Student: The target is a YhcH/YjgK/YiaL family protein from Anaerosporobacter: MIYTELSDVKTYLGIHKNLDKALEYITTKDLLELSLGKNEVDGEEIFVNRMSYQTVEEQDSFYEAHVNYIDIHLALEGSENILVSDIRNMVEVKRELENDFIEYQGKSEAICNMQQNKVLILYPSDAHMVKVKDEEQKQVEKVVVKVKIK

The starting nanobody, numbered sequentially, is: QVQLVESGGGLVQAGGSLRLSCAASGRDVSFLTMGWFRQAPGKEREFVAAINWDGSKTYYADSVKGRFTISRDNAKNTVYLQMNSLKPEDTAVYYCAADAEYDFLSSNPRAYDYWGQGTQVTVSS

Predicted structure:
Amino acid sequence: MIYTELSDVKTYLGIHKNLDKALEYITTKDLLELSLGKNEVDGEEIFVNRMSYQTVEEQDSFYEAHVNYIDIHLALEGSENILVSDIRNMVEVKRELENDFIEYQGKSEAICNMQQNKVLILYPSDAHMVKVKDEEQKQVEKVVVKVKIK
Amino acid sequence: QVQLVESGGGLVQAGGSLRLSCAASGRDVSFLTMGWFRQAPGKEREFVAAINWDGSKTYYADSVKGRFTISRDNAKNTVYLQMNSLKPEDTAVYYCAADAEYDFLSSNPRAYDYWGQGTQVTVSS
């Protein structure tokens, strides 16, 4: 995982060509101009989902990981905590590979507070629990950039 | 603020068909992933089907695959579940659910942010 400032994100160029494109996109595009729902950047290789939800208690969320895509999380409004753990320290609960989705149970190794200036990059080995409130329940507006690596 | 209202439930003979509808209203409903879940008395809520925001991907529970079809009409903000070849074991309350988080389909009810009140489906033998 990479948890960093938006202003520092170009430090992480050179890992993967699709990740490089995605990092350059989020630093040059006005993300507030994106349509709600899916926004294509490069077909199925890179796309951005813009969404909104209410945060919940930790016990009302779950851990997930993806096999074929990296996630890049950015909060546009509001805030959330994203809990992260390596999948090797987790117990696999359910596997839905047609949907690029595996559910896990376990304890967090990191808590990433997502504010407007933060970027969280999650690899296939990064199990993550989204939607967790940081102080009080609130509405979060966010994007998730999906970056194909396989 | 998304509201989901199911309709189309009822009583049907085994081998029959029903079509469930879920009308979505509120902010930004056209970008949601939509799902159907069901709960029989004394059982946990189970996944039935899901469809992504533009209808390009669908996912079905093994128990309904080939018999049920999920579809959507974004002009009406409505999701449908066409249920064919109904069996007594399909008897349940059917719930519409919506997921604002991702374009990937999930069978986990905790992935879904919004829920309808449910509609009863009863399949008699």

How does it sit?

Tutor: Mostly on CDR3, which reaches target M51, Y53, F62, E103 and K131. CDR1 meets target L36, G37 and E141, and CDR2 meets target E96 and E98. All structures and outcomes here are computed, with no experiment to confirm them.

Student: What about E101→M with D103→Y in CDR3?

Tutor: Binder E101 lies against target M51, Y53 and K131, near the like-charged E64, while binder D103 only grazes the surface. Computed binding goes up, making this the template. The methionine adds target V130, and the tyrosine meets target N49 and K146 and hydrogen-bonds to E64. Removing acids near an acid plausibly helps, though neither substitution is isolated.

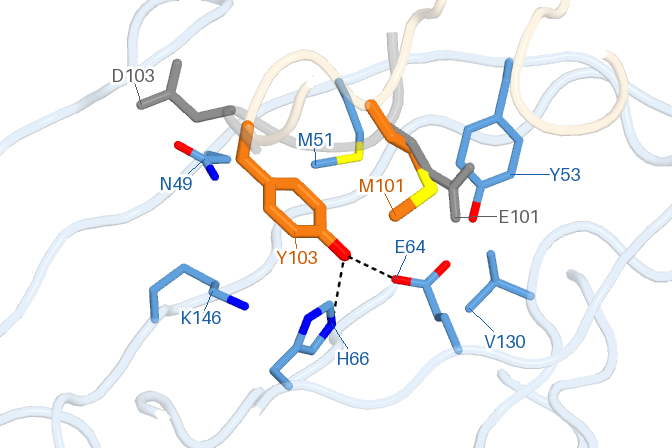
E101→M and D103→Y near target M51, Y53 and E64, with old side chains gray, new ones orange and target residues blue. Here and below, any dashes link polar atoms that lie close in one sampled model; a bond that most other predictions lack is treated as absent in the text.

Student: And N108→R with D113→Y?

Tutor: Binder N108 touches target F62 and hydrogen-bonds to E103; binder D113 forms a salt bridge with target K131. The candidate falls far behind in the prediction, with no reliable pose. Losing that charge pair may contribute.

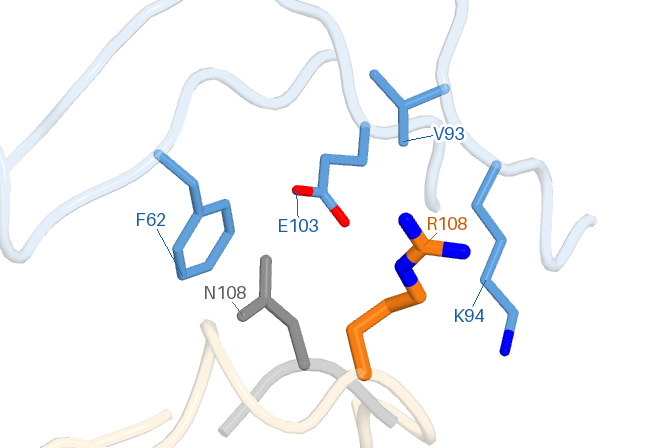
N108→R near target F62, K94 and E103.

Student: S106→I, A111→F and Y114→R?

Tutor: Binder S106 brushes target E96 and F101, A111 rests on target F62 and bonds through its backbone to K131, and Y114 has no stable partner. Computed binding drops sharply. The pose is too uncertain to reveal why.

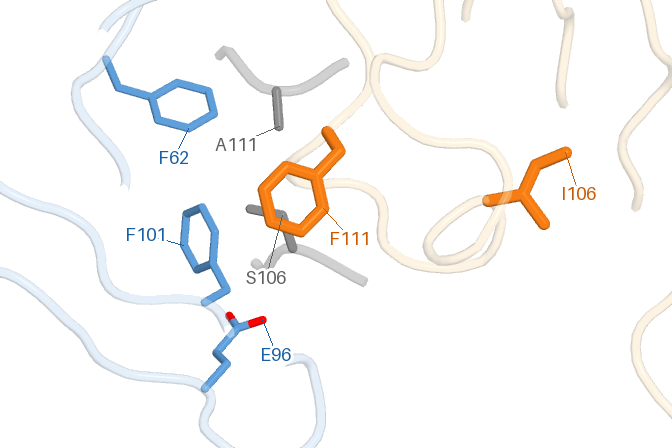
A111→F and S106→I near target F62, E96 and F101.

Student: M101→Y, F104→P and A111→Y?

Tutor: Binder M101 covers target M51, Y53, V130 and K131, F104 touches target E64 and F101, and A111 sits on target F62. This comes out ahead in the prediction and becomes the template. The pose shifts: binder Y101 keeps the methionine's partners, P104 meets target E96, N99 and F101, and Y111 contacts target F62 and F101 and hydrogen-bonds to E103. Tyrosine seems suited to that mixed aromatic and polar patch, but the credit is shared.

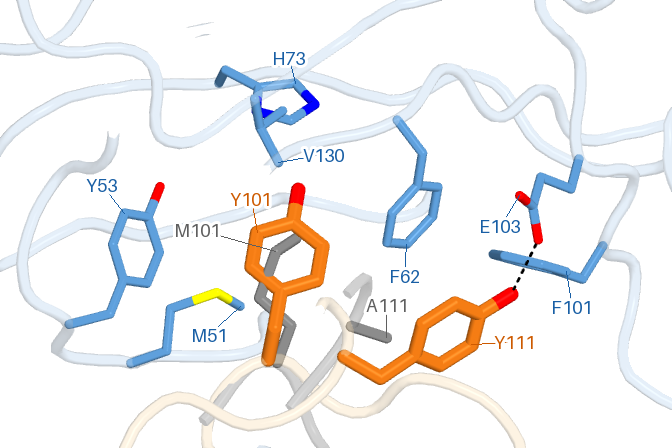
M101→Y and A111→Y near target M51, Y53, F62 and E103.

Student: S56→D in CDR2, with D99→S and A100→V?

Tutor: Binder S56 and D99 have no lasting contacts, and A100 skims target M51 and S52. The set is computed to be very unfavorable. No dependable pose emerges, leaving the cause open.

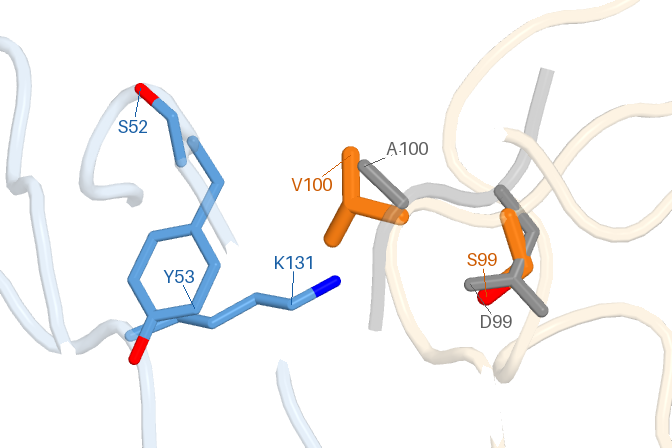
A100→V and D99→S near target S52, Y53 and K131.

Student: P104→I, L105→E and R110→K?

Tutor: Binder P104 lies on target E96, N99 and F101, and L105 grazes E96. Binder R110 touches target D60 and F62 and hydrogen-bonds to the Q59 backbone. Computed binding goes far down. The isoleucine loses target E96, the glutamate only brushes N99, and the lysine retains just F62. Arginine's broad, bond-donating tip may fit this loop better.

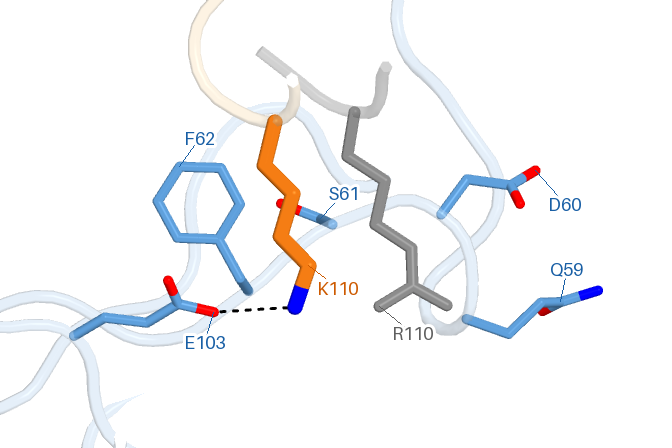
R110→K near target Q59, D60 and F62.

Student: A100→V, Y101→E and Y111→A?

Tutor: Binder A100 is at the fringe, Y101 covers the patch around target M51, and Y111 engages target F62, F101 and E103. A weaker binder is expected. The pose moves, and although the valine reaches target Y53, the glutamate loses Y53 and V130 and approaches E64, while the alanine keeps only F62. Lost aromatic packing and charge repulsion are likely costs.

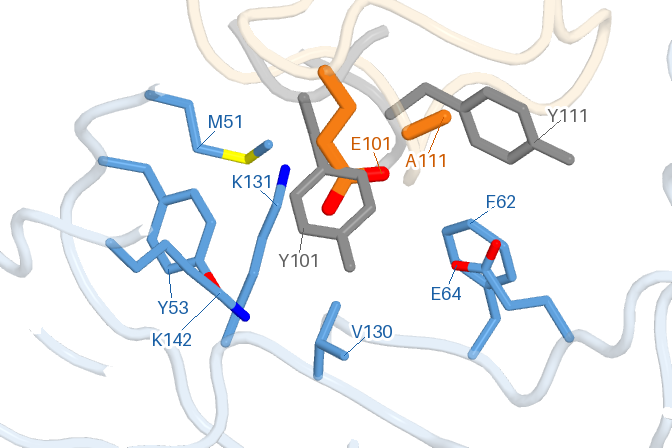
Y101→E and Y111→A near target M51, Y53, F62 and E64.

Student: Just D99→S and A100→V?

Tutor: Binder D99 has no steady partner, and A100 lightly touches target M51 and S52. The pair comes out far behind in the prediction, without a trustworthy pose. The earlier collapse therefore does not require S56→D.

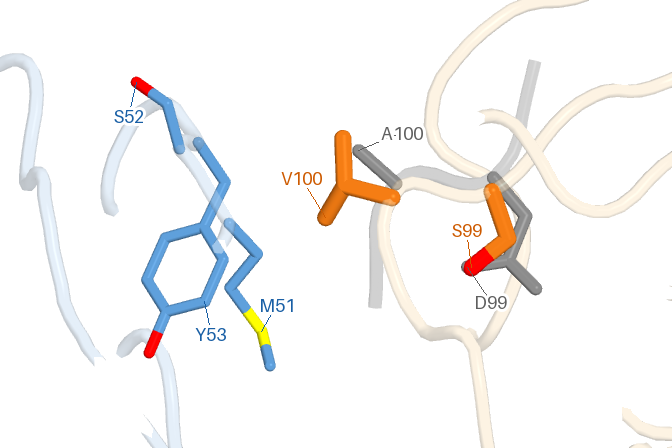
A100→V and D99→S near target M51, S52 and Y53.

Student: S56→D with A100→V?

Tutor: Binder S56 is off the interface and A100 at its edge. Computed binding falls steeply. The aspartate contacts nothing and the valine merely grazes the target, but binder Y102 and Y114 lose hydrogen bonds to the backbone of target R50 and S52. The valine may nudge the loop.

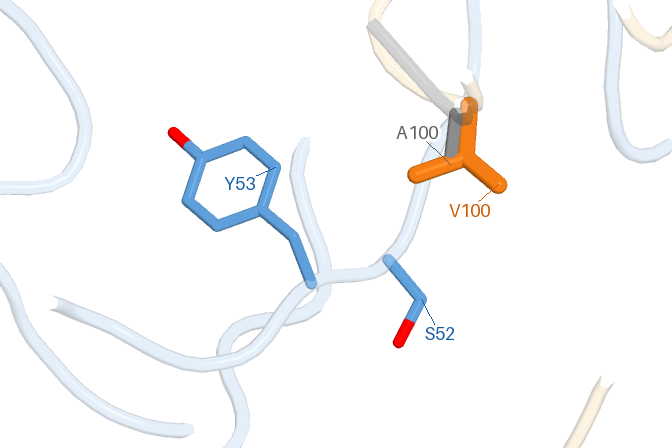
A100→V near target S52 and Y53.

Student: L32→P in CDR1 with D99→S?

Tutor: Neither binder residue contacts the target consistently. The candidate is expected to be a much weaker binder. The replacements make no contact either, yet binder R27 loses target L36 and its salt bridge to E141. An indirect change in loop shape is plausible.

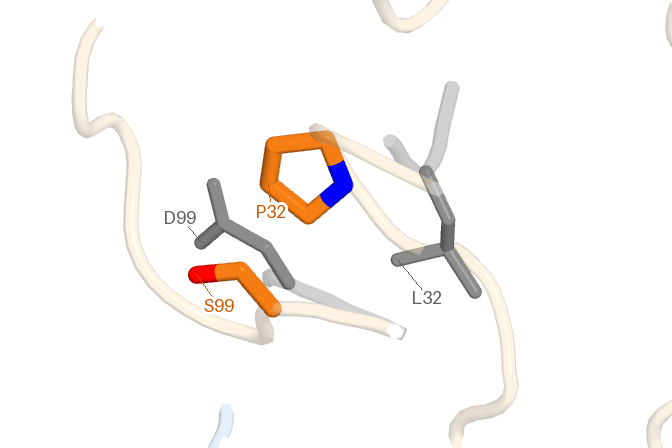
L32→P and D99→S, with no target residue close enough to draw.

Student: S106→N with Y114→H?

Tutor: Binder S106 brushes target K94, and in this template Y114 hydrogen-bonds to target Q139 and the S52 backbone. The pair is computed to be strongly unfavorable, with no credible pose. Histidine may be too short to keep those bonds.

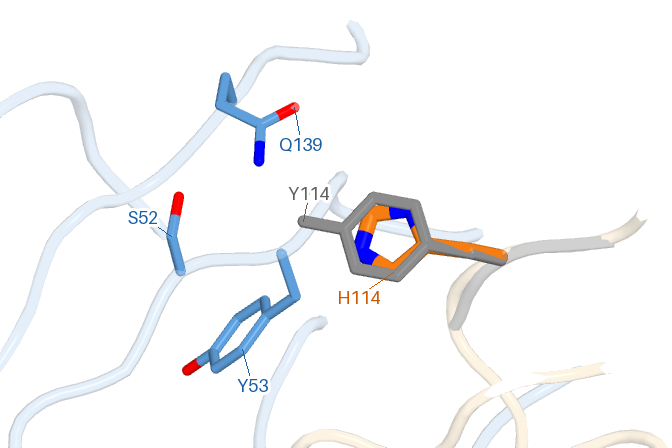
Y114→H laid onto the template's pose, near target S52, Y53 and Q139.

Student: S56→D, A100→V and N108→D?

Tutor: Binder S56 has no partner, A100 skims target M51 and S52, and N108 grazes target E103. Computed binding goes up, and all three enter the template. The first two together fall far behind in the prediction, so N108→D makes the difference. Oddly, it puts an acid near target E103. However, binder R110 gains a salt bridge to E103 and a hydrogen bond to the target's S61 backbone, so the aspartate may help position that arginine.

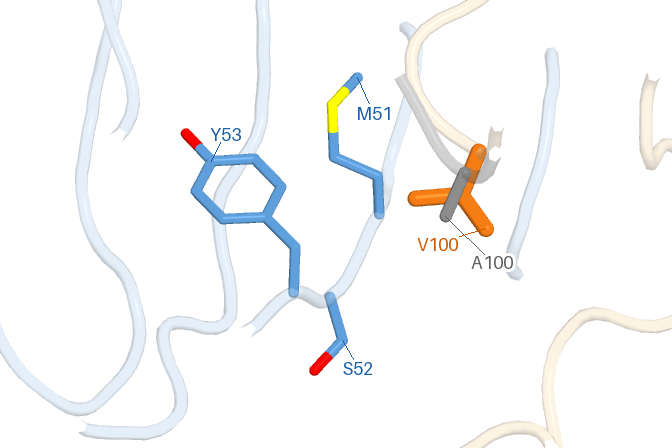
A100→V near target M51, S52 and Y53.

Student: D28→L, K57→D and L105→F?

Tutor: Binder D28 rests on target L36, while K57 and L105 lightly touch target N99 and E96, respectively. The prediction puts this far behind. The leucine only grazes target L36, the aspartate has no partner, and the phenylalanine just brushes K94 and E96. The greasier side chains apparently find little to bury against.

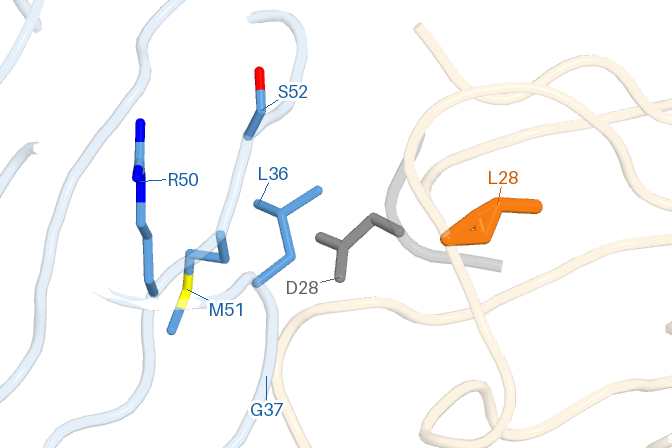
D28→L near target L36, G37 and R50.

Student: L32→P with W53→Y?

Tutor: Both binder residues lack steady target contacts. Computed binding goes down. Neither replacement gains any, while binder Y103 loses its hydrogen bond to target E64, and R110 its bond to target S61. Local contacts don't explain this.

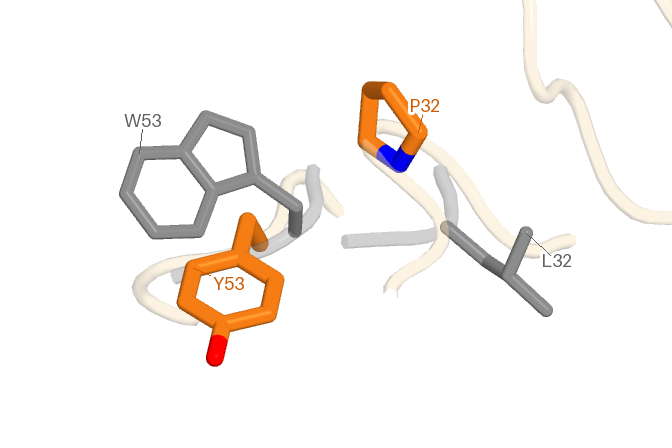
L32→P and W53→Y, with the old binder laid onto the new pose and no target residue close enough to draw.

Student: D28→N, Y102→N and P104→R?

Tutor: Binder D28 touches target L36, Y102 lies on target G37 and N49, and P104 on target E96, N99 and F101. A far weaker binder is expected. The pose shifts, with binder N28 keeping its partner but N102 barely in contact. Binder R104 pairs with target E64 yet approaches the positive K131. One salt bridge probably cannot repay the lost packing.

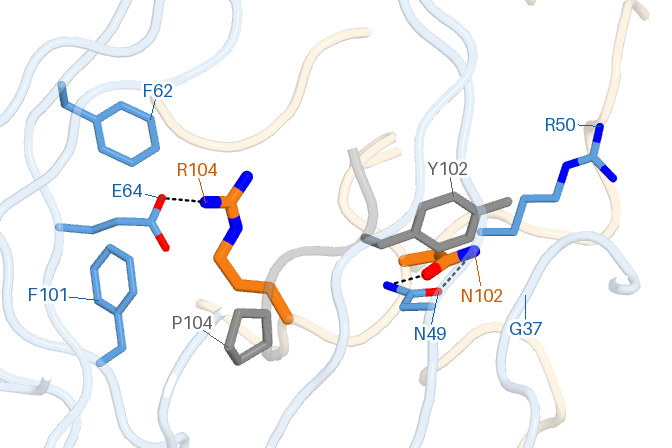
P104→R and Y102→N near target G37, N49 and E64, with the old binder laid onto the new pose.

Student: F31→R, Y101→D and Y114→S?

Tutor: Binder F31 sits on target G37, Y101 on the M51 patch, and Y114 bonds to target S52 and Q139. Computed binding plunges, and no pose is reliable. Removing three contacting rings and returning an acid to binder position 101 could both matter.

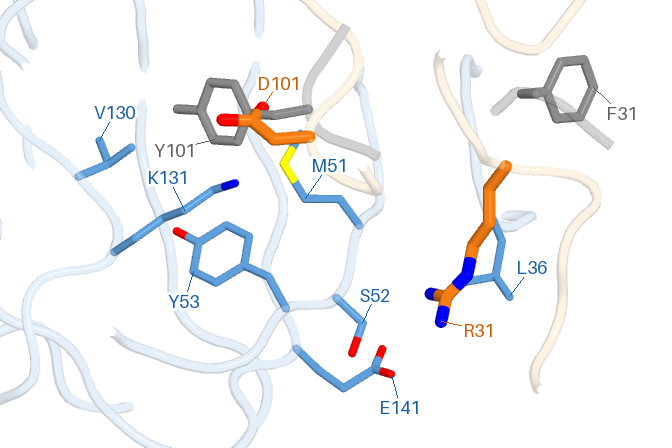
Y101→D and F31→R near target L36, M51 and Y53.

Student: Y101→D, Y103→W and Y111→Q?

Tutor: Binder Y101 covers the M51 patch of the target. Binder Y103 and Y111 both touch target F62 and F101, hydrogen-bonding to E64 and E103, respectively. This is computed to be highly unfavorable, with no convincing pose. Losing those hydroxyl bonds may compound the effect of the acid.

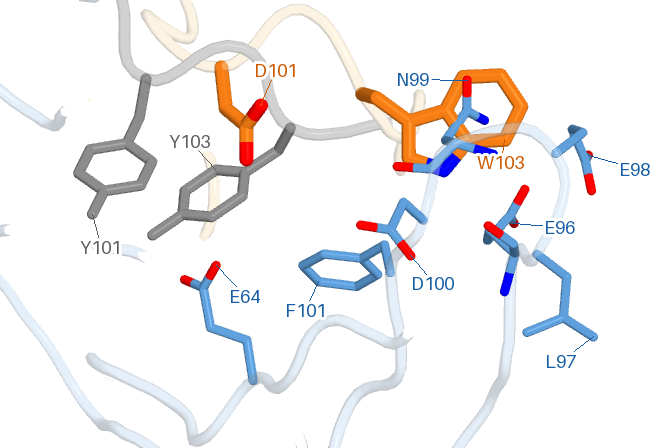
Y103→W and Y101→D laid onto the template's pose, near target E64, E96 and F101.

Student: Which design is best overall?

Tutor: The template carrying S56→D, A100→V, E101→Y, D103→Y, F104→P, N108→D and A111→Y: QVQLVESGGGLVQAGGSLRLSCAASGRDVSFLTMGWFRQAPGKEREFVAAINWDGDKTYYADSVKGRFTISRDNAKNTVYLQMNSLKPEDTAVYYCAADVYYYPLSSDPRYYDYWGQGTQVTVSS

It is expected to be a much stronger binder than the start, though its modelled interface is only moderately confident.

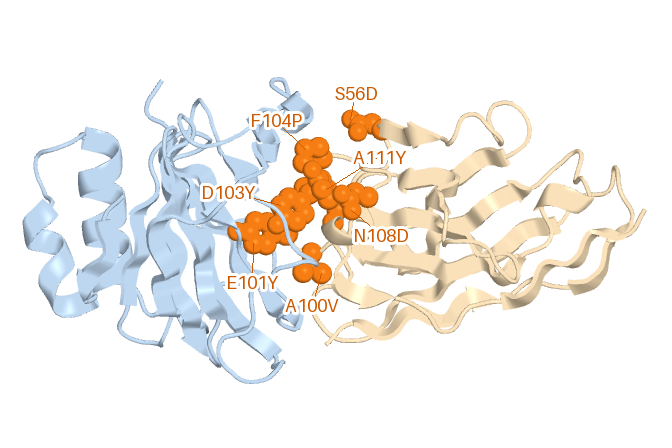
The whole final complex, with the target pale blue, the binder pale orange and side chains differing from the start as orange spheres.

Student: What does this target want from a binder?

Tutor: The predictions favor an aromatic CDR3: an uncharged, bulky residue at binder position 101 over target M51, Y53 and V130, and tyrosines at 103 and 111 that pack against target F62 and F101 while bonding to E64 and E103. They favor binder D108 alongside R110, which pairs with target E103. Binder Y102, P104, D113 and Y114 supply further packing, a salt bridge to target K131 and hydrogen bonds.

They disfavor acids at binder position 101, shrinking the contacting tyrosines, and candidates containing D99→S or L32→P, though those two positions never touch the target steadily. Most of these lessons come from combined substitutions, so single-position preferences remain inferences.